Interviewer: The target is an RNA-binding protein from Porphyromonas: MQKRYPEKIGTVLKEWLEKEADFAEGVYQDKALQLFRKKMAPIAGHIKESSCRHNTLYVRMRSSAMAQMLRENKEQIMQSINEDLNYIAIEDIRIFN

The starting antibody Fv is: VH: EVQLVESGGGLVQPGGSLRLSCAASGYTISDYANNWVRQAPGKGLEWVGMIIPDNGLLRYNQKFKDRFTISVDKSKNTLYLQMNSLRAEDTAVYYCARAKYKGYRSPFQYWGQGTLVTVSS VL: DIQMTQSPSSLSASVGDRVTITCRASKTIRRSLAWYQQKPGKAPKLLIYSASSLQSGVPSRFSGSGSGTDFTLTISSLQPEDFATYYCQQSRGIVYTFGQGTKVEIK

The two are predicted to dock like this:
């Protein structure tokens, strides 16, 4: 749909679209977390917990060795997830042990 | 492949109006964020605004909000920038740019060649 | 609006030099930062996004780092084709903003 009077309609539509954008971010962050868990399935026993908020995956590992291995691969993991989603869902992975 | 071609630039007097076009090919314009960015001669880049036609998201740099309007014609796969009440400081090369990924916060992967707007008496 | 300040405004360097450009945001932008290269008469080219992710086709001598407010673009060994102006850009705010640019010139 093409907009003819963006300034008059724009304020109300902007508020609605900002709420829709916030919802879309939450959906993609949930998808990113699920995709992370799927990709990490072979080492799931080494992951104590994981969550995603504010475009950041938070991962608690059961051992320092596994945490370091994950840190060494975090760029490839992030790029793989975002490419699969065609959306920048995550910008960082924070890893704790 | 993905291409963006700006047109409609030219010389205009202060207070005048001009509509820029950005013809997109190699993708469906309604699927991605489409941005306008300008660059005054010898100066840096300045974001003008964007539209994601698929969900109607429309954002402007507040500096231009009252004078510039971004729109899309989906049937022509074309992005527009309507500029009103032009001033000398609006003299710049105007680029259209498409986001790398869907949604907002995505960087600009594809750019047109730019079209020059000169506002002078 | 979130202001982006680049340092330096310009620099002179020789082929083979390590070049570092910094970008500072007036508010946290987490990692929502991109770097672009622009040559005279050309449109900008995306180099780095999400602070550190290398765009496809960009040589590995380019790298980005940082989060929050302080960010760095590094060229590990400057090549003749790298003489250009570099811009950072934040996309965390509702209004996107660019740094003022850093011109890298032949010494």
């Amino acid at each position: 749909m093409q907009k003819r009077y963006p300034e008059k309609i724009g304020t109300v539509l902007k508020e609605w679209l900002e709420k829709e954008a916030d919802f879309a971010e939450g959906v993609y962050q949930d998808k990113a977390l699920q995709l992370f868990r799927k990709k990490m399935a072979p080492i799931a026993g080494h992951i104590k917990e994981s969550s995603c908020r504010h475009n950041t995956l938070y991962v608690r590992m059961r051992s320092s060795a596994m945490a370091q291995m994950l840190r060494e691969n975090k760029e490839q993991i992030m790029q793989s997830i975002n490419e699969d989603l065609n959306y920048i869902a995550i910008e960082d992975i924070r890893i704790f042990n | 492949e993905v291409q963006l071609v700006e047109s409609g630039g030219g010389l205009v007097q202060p207070g005048g109006s001009l509509r820029l076009s950005c013809a997109a090919s190699g993708y469906t314009i309604s699927d991605y964020a489409n941005n306008w960015v300008r660059q005054a001669p010898g100066k840096g880049l300045e974001w003008v605004g964007m539209i994601i036609p698929d969900n109607g998201l429309l954002r402007y740099n507040q500096k231009f909000k009252d004078r510039f309007t971004i729109s899309v014609d989906k049937s022509k796969n074309t992005l527009y920038l309507q500029m009103n009440s032009l001033r000398a400081e609006d003299t710049a090369v105007y680029y259209c740019a498409r986001a790398k990924y869907k949604g907002y916060r995505s960087p600009f992967q594809y750019w047109g060649q730019g079209t020059l707007v000169t506002v002078s008496s | 609006d979130i202001q982006m300040t680049q340092s330096p405004s310009s620099l002179s360097a020789s082929v083979g030099d390590r070049v570092t450009i910094t970008c500072r945001a007036s508010k946290t932008i987490r990692r929502s930062l991109a770097w672009y290269q622009q040559k005279p008469g050309k449109a900008p080219k995306l180099l780095i996004y999400s602070a550190s992710s290398l765009q496809s086709g960009v040589p590995s001598r380019f790298s980005g780092s940082g989060s929050g407010t302080d960010f760095t673009l590094t060229i590990s060994s400057l090549q003749p084709e790298d003489f250009a102006t570099y811009y950072c850009q934040q996309s965390r705010g509702i209004v996107y903003t660019f740094g003022q640019g850093t011109k890298v010139e032949i010494k």

Designer: All structures and binding effects here are computed; none are measured.

Interviewer: The first design carries H:Y104P and H:S106N, with each chain numbered sequentially, H: for heavy, L: for light and target residues unprefixed. H:Tyr104 rests against Ala21, and H:Ser106 grazes Ile88. Stronger binder, weaker binder or no change?

Designer: Stronger, by prediction, so this becomes the working design. H:Pro104 only brushes Glu25 and Tyr87, and H:Asn106 still grazes Ile88, which leaves the gain unexplained.

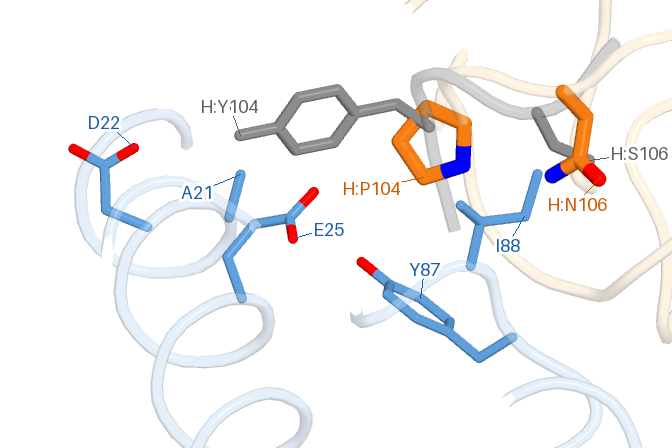
H:Y104P and H:S106N near Ala21, Glu25, Tyr87 and Ile88, with old side chains gray, new ones orange and target residues blue. Here and below, any dashes link polar atoms that lie close in one sampled model; only those that persist from model to model count as bonds in the text.

Interviewer: H:Pro107 grazes Ile88, L:Arg31 hydrogen-bonds to Glu91's backbone and lies against Glu91 and Asp92, and L:Arg92 salt-bridges Glu91. Which direction does binding move with H:P107M, L:R31F and L:R92H?

Designer: Downward, in the model. Methionine packs against Ile88, but phenylalanine loses the hydrogen bond and histidine makes no lasting contact. Removing two positive charges together beside acidic residues may be the cost.

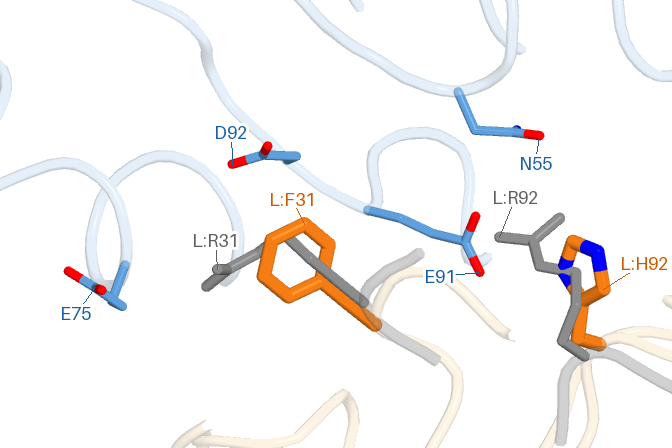
L:R31F and L:R92H near Asn55, Glu91 and Asp92.

Interviewer: H:Leu57 has no stable target contact. What happens with H:L57I?

Designer: Predicted binding stays level. Isoleucine finds no partner either, so leucine stays.

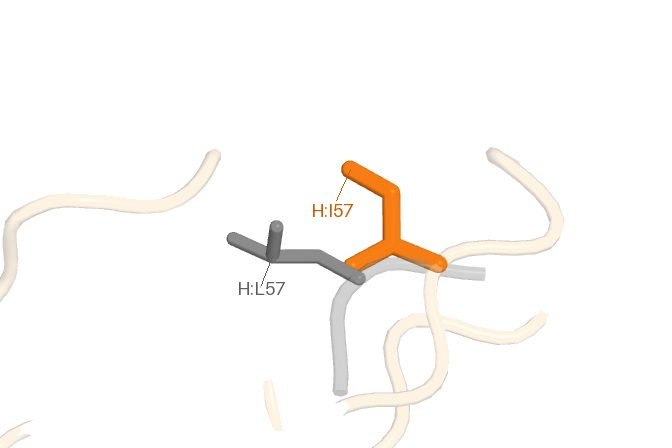
H:L57I, with no target residue close enough to draw.

Interviewer: H:Tyr101 nestles among Asn82, Glu83, Asn86, Tyr87 and Ile88, hydrogen-bonding to Glu83. L:Ser53 bonds to Glu75 and touches Gln79. How would you classify H:Y101W with L:S53Y?

Designer: As a far weaker predicted binder. L:Tyr53 keeps the Glu75 bond, but tryptophan retains only Asn86 and Ile88, and the antibody shifts position. Either larger ring may fit poorly.

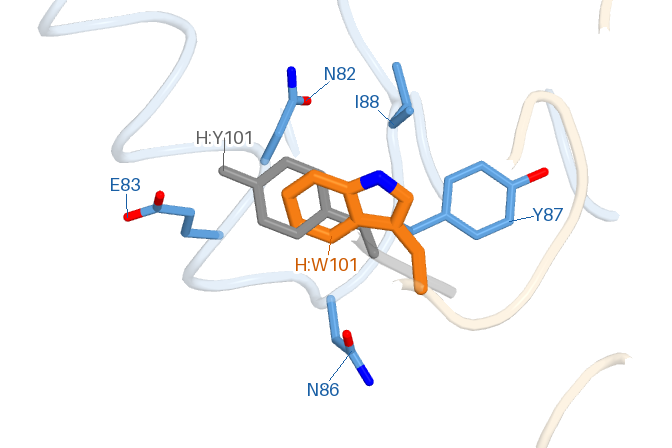
H:Y101W among Asn82, Glu83, Asn86, Tyr87 and Ile88.

Interviewer: H:Tyr101 occupies that patch, H:Tyr32 hydrogen-bonds to Asn86, and L:Ser50 skims Ile88 and Glu91. Where does binding go with H:Y32F, H:Y101D and L:S50D?

Designer: Sharply downward in the prediction, with no reliable bound arrangement. Losing a hydroxyl and a ring while adding negative charges near glutamates plausibly contributes.

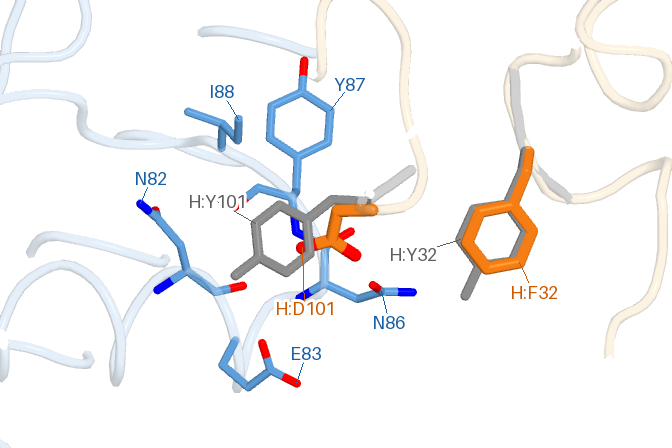
H:Y101D and H:Y32F overlaid on the working design's pose, near Glu83, Asn86 and Ile88.

Interviewer: H:Lys102 bonds backbone to backbone with Asn86, H:Asn106 grazes Ile88, and L:Arg92 pairs with Glu91. What happens with H:K102E, H:N106D and L:R92H?

Designer: Binding is expected to hold level, and none is kept. The backbone bond survives, and contact with Asn86 and Ile88 grows. That may offset the losses: L:Arg92's salt bridge, H:Tyr101's bond to Glu83, and H:Arg105's links to Ile88 and Glu91.

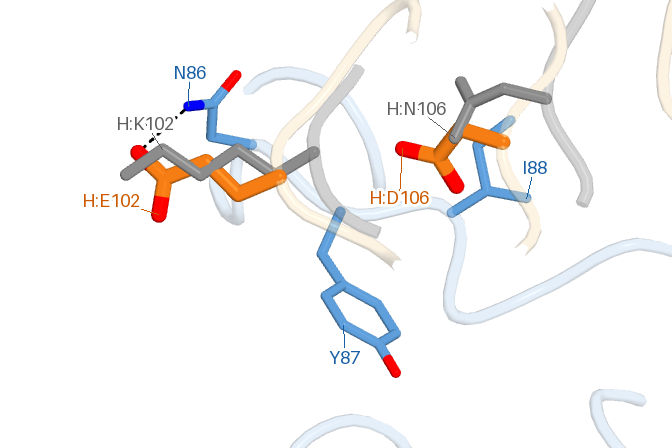
H:K102E and H:N106D beside Asn86, Tyr87 and Ile88.

Interviewer: H:Lys100 just reaches Asn86. Is H:K100R stronger, weaker or unchanged?

Designer: Weaker, as computed. Arginine gains a salt bridge to Glu83, while L:Arg30 loses its packing against His54. The contacts don't clearly explain the decline, but a new salt bridge evidently guarantees nothing.

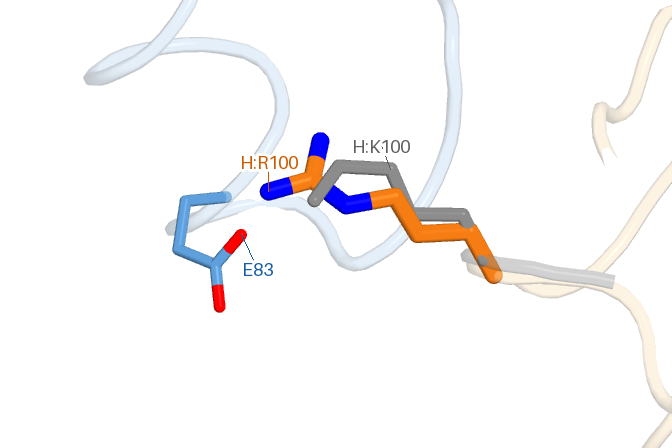
H:K100R beside Glu83.

Interviewer: H:Arg105 salt-bridges Glu25 and Glu91 and bonds to Ile88's backbone. L:Ser52 and L:Ser53 hydrogen-bond to Glu75. Which way does binding move with H:R105F, L:S52G and L:S53G?

Designer: Far downward, the model says. Phenylalanine merely brushes Glu25 and Ile88, and the glycines manage only a backbone bond from L:Gly53 to Glu75. Lost charge pairing and lost hydroxyls could both matter.

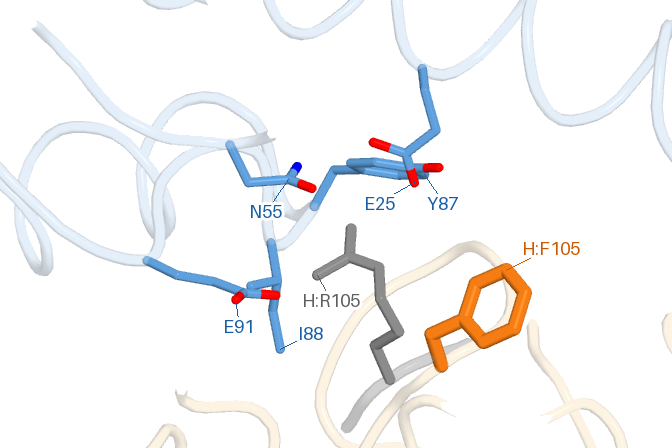
H:R105F near Glu25, Ile88 and Glu91.

Interviewer: H:Pro104 lightly touches Glu25 and Tyr87. What happens on reverting it with H:P104Y?

Designer: Predicted binding stays about level, so proline remains. Tyrosine regains Ala21, and L:Ile94 meets Glu18. Proline alone apparently doesn't account for the earlier gain.

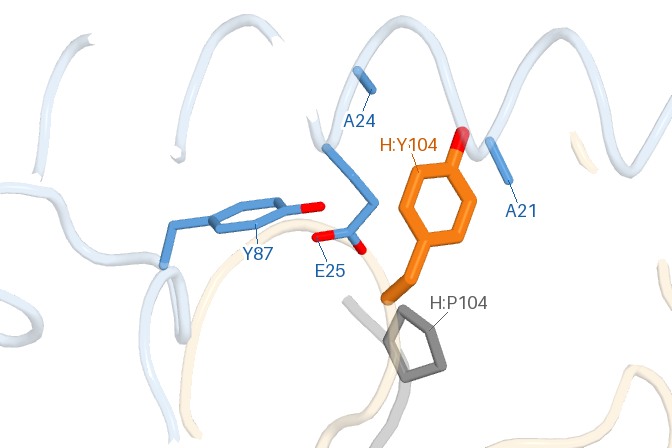
H:P104Y near Ala21, Glu25 and Tyr87.

Interviewer: H:Arg105 bridges Glu25 and Glu91, L:Arg30 leans on His54, and L:Ser32 hydrogen-bonds to Glu91. Which bin takes H:R105Y, L:R30N and L:S32N: stronger, weaker or unchanged?

Designer: Much weaker, by prediction. Tyrosine only grazes Ile88, and both asparagines scarcely reach Glu91. Again the glutamates lose partners, which points toward H:Arg105 without isolating it.

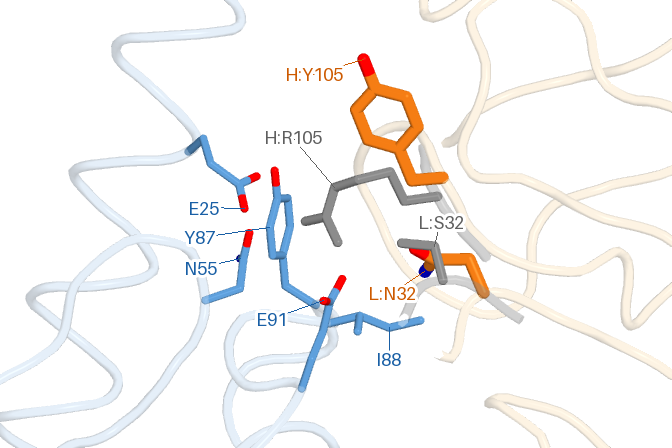
H:R105Y and L:S32N near Glu25, Ile88 and Glu91.

Interviewer: H:Tyr32 hydrogen-bonds to Asn86, L:Arg31 to Glu91's backbone, and L:Ser52 to Glu75. Where do H:Y32F, L:R31G and L:S52E take binding?

Designer: Steeply downward in the model. Those bonds vanish, and L:Glu52 sits near Glu75, probably adding repulsion between like charges.

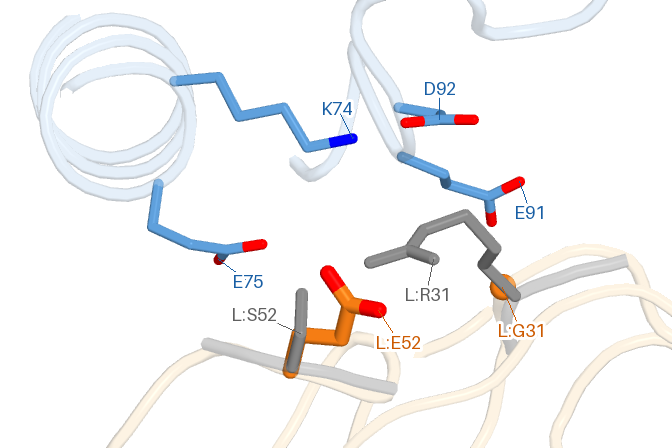
L:R31G and L:S52E near Glu75, Glu91 and Asp92.

Interviewer: H:Ile52, H:Pro53 and H:Ala99 make no consistent target contact. What happens with H:I52L, H:P53L and H:A99G?

Designer: Computed binding stays level, and the working design stands. The replacements don't engage the target either. Elsewhere H:Arg59 pairs with Glu18 and H:Pro107 settles against Ile88, while L:Ser53 leaves Gln79, perhaps an even trade.

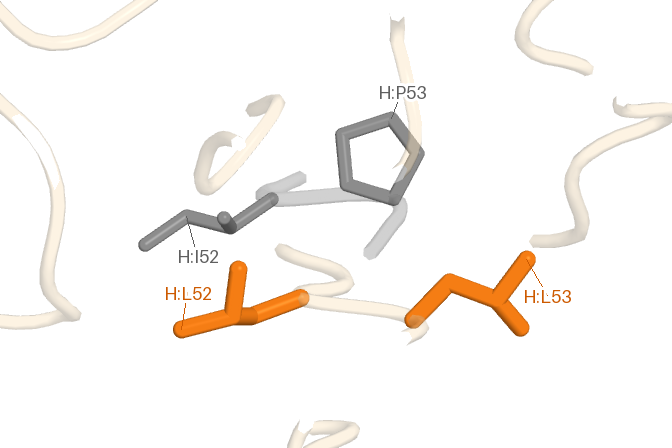
H:I52L and H:P53L, with no target residue within drawing range.

Interviewer: H:Pro104 skims Glu25 and Tyr87, H:Asn106 skims Ile88, and L:Tyr96 lacks a regular partner. Stronger, weaker or unchanged with H:P104I, H:N106S and L:Y96W?

Designer: Essentially unchanged in the prediction, so none carries forward. Isoleucine grazes Ala21, serine grazes Ile88, and tryptophan remains unengaged, suggesting tolerant positions. H:Arg105 loses its bonds to Ile88 and Glu91 but keeps Glu25.

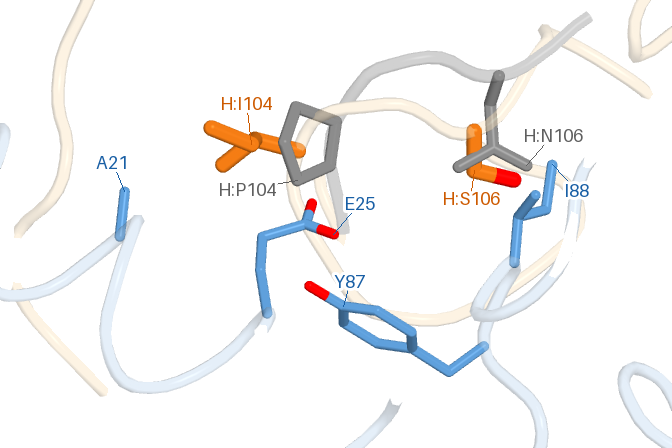
H:P104I and H:N106S near Ala21, Glu25, Tyr87 and Ile88.

Interviewer: L:Ser91 has no lasting target contact. Which direction does binding move with L:S91Y?

Designer: Upward, as modelled, giving a new working design. Tyrosine itself hardly touches Glu91, but H:Asn55 now packs against Leu17, and H:Leu57 against Leu17 and Glu18. The benefit may be indirect, with the ring changing how the heavy chain sits against that helix.

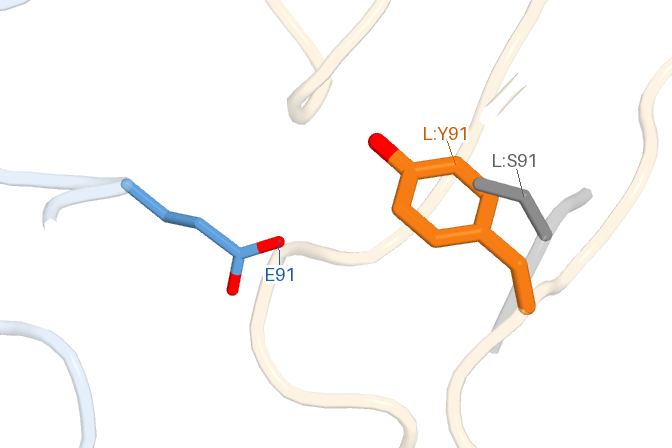
L:S91Y beside the target's Glu91.

Interviewer: H:Leu57 now meets that helix, L:Arg30 touches His54 and bonds to Asn55, and L:Ile94 grazes Glu18. What happens with H:L57I, L:R30Y and L:I94K?

Designer: Predicted binding improves, and all three join the working design. H:Ile57 covers Leu17, Glu18 and Ala21, L:Tyr30 keeps only His54, and L:Lys94 salt-bridges Glu18 and Asp22. L:Ser50 and L:Tyr91 gain hydrogen bonds to Glu91, though H:Asn55 leaves Leu17. Lysine plausibly suits the acidic helix, but no single mutation can take the credit.

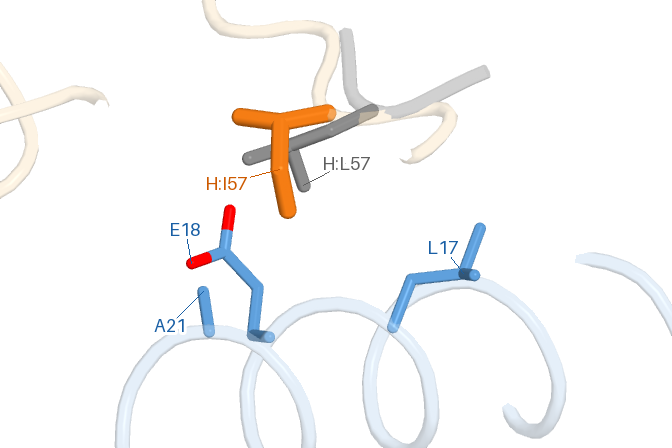
H:L57I beside Leu17, Glu18 and Ala21.

Interviewer: L:Arg31 still bonds to Glu91's backbone and rests against Glu91 and Asp92. How would you classify L:R31N?

Designer: As no appreciable predicted change, so arginine stays. Asparagine keeps the packing without the hydrogen bond, suggesting that bond is dispensable here.

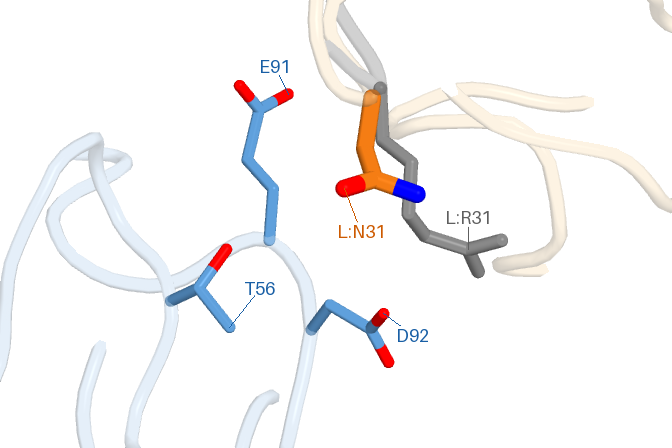
L:R31N near Thr56, Glu91 and Asp92.

Interviewer: From those same arginine contacts, which way does binding move with L:R31S?

Designer: Nowhere; the prediction stays flat, and the mutation isn't kept. Serine retains only the packing against Glu91, while L:Ser67 gains a hydrogen bond to Arg94, possibly compensating.

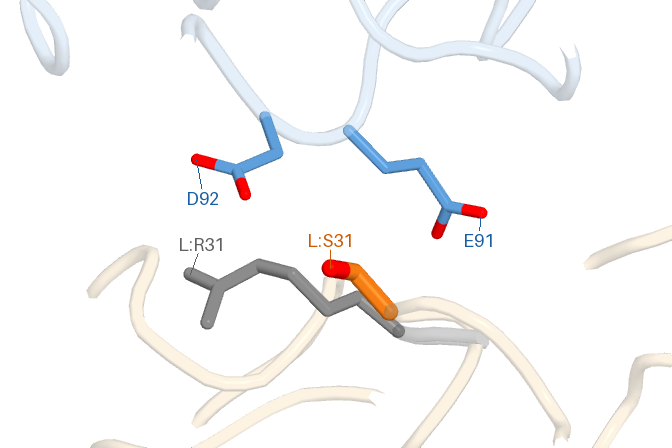
L:R31S near Glu91 and Asp92.

Interviewer: Which design is best overall?

Designer: The one carrying H:L57I, H:Y104P, H:S106N, L:R30Y, L:S91Y and L:I94K. It is predicted to bind far better than the start, with a confidently modelled interface: VH: EVQLVESGGGLVQPGGSLRLSCAASGYTISDYANNWVRQAPGKGLEWVGMIIPDNGILRYNQKFKDRFTISVDKSKNTLYLQMNSLRAEDTAVYYCARAKYKGPRNPFQYWGQGTLVTVSS VL: DIQMTQSPSSLSASVGDRVTITCRASKTIYRSLAWYQQKPGKAPKLLIYSASSLQSGVPSRFSGSGSGTDFTLTISSLQPEDFATYYCQQYRGKVYTFGQGTKVEIK

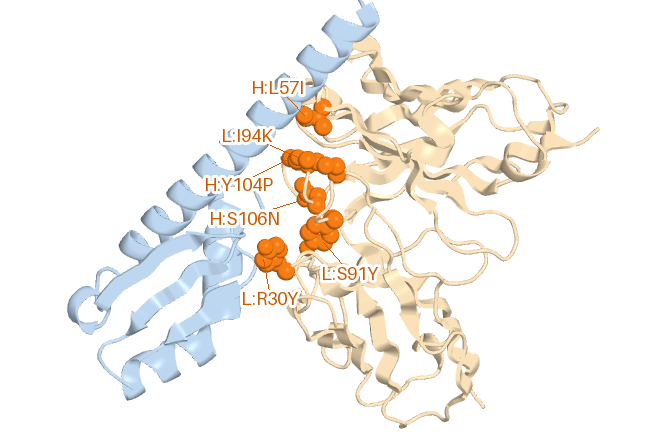
The final complex, with the target pale blue, the binder pale orange and side chains that differ from the start as orange spheres.

Interviewer: What does this target want from a binder?

Designer: The predictions favor well-placed positive charges and hydroxyls facing its acidic residues: H:Arg105 at Glu25 and Glu91, L:Lys94 at Glu18 and Asp22, L:Ser32, L:Ser50 and L:Tyr91 around Glu91, and small polar side chains near Glu75. They also favor H:Tyr101 against the Glu83 to Ile88 patch, hydrogen bonds to Asn86 from H:Tyr32 and H:Lys102's backbone, and an aliphatic residue at H:57 against Leu17. Only L:S91Y shows a predicted gain on its own; the other preferences rest on contacts and combined mutations.

H:104 tolerates varied side chains, and L:31 accepts smaller polar ones. The predictions disfavor arginine at H:100, along with combinations that replace H:Tyr101, put an aromatic ring at H:105, or bring acidic side chains beside Glu75, Glu83 or Glu91.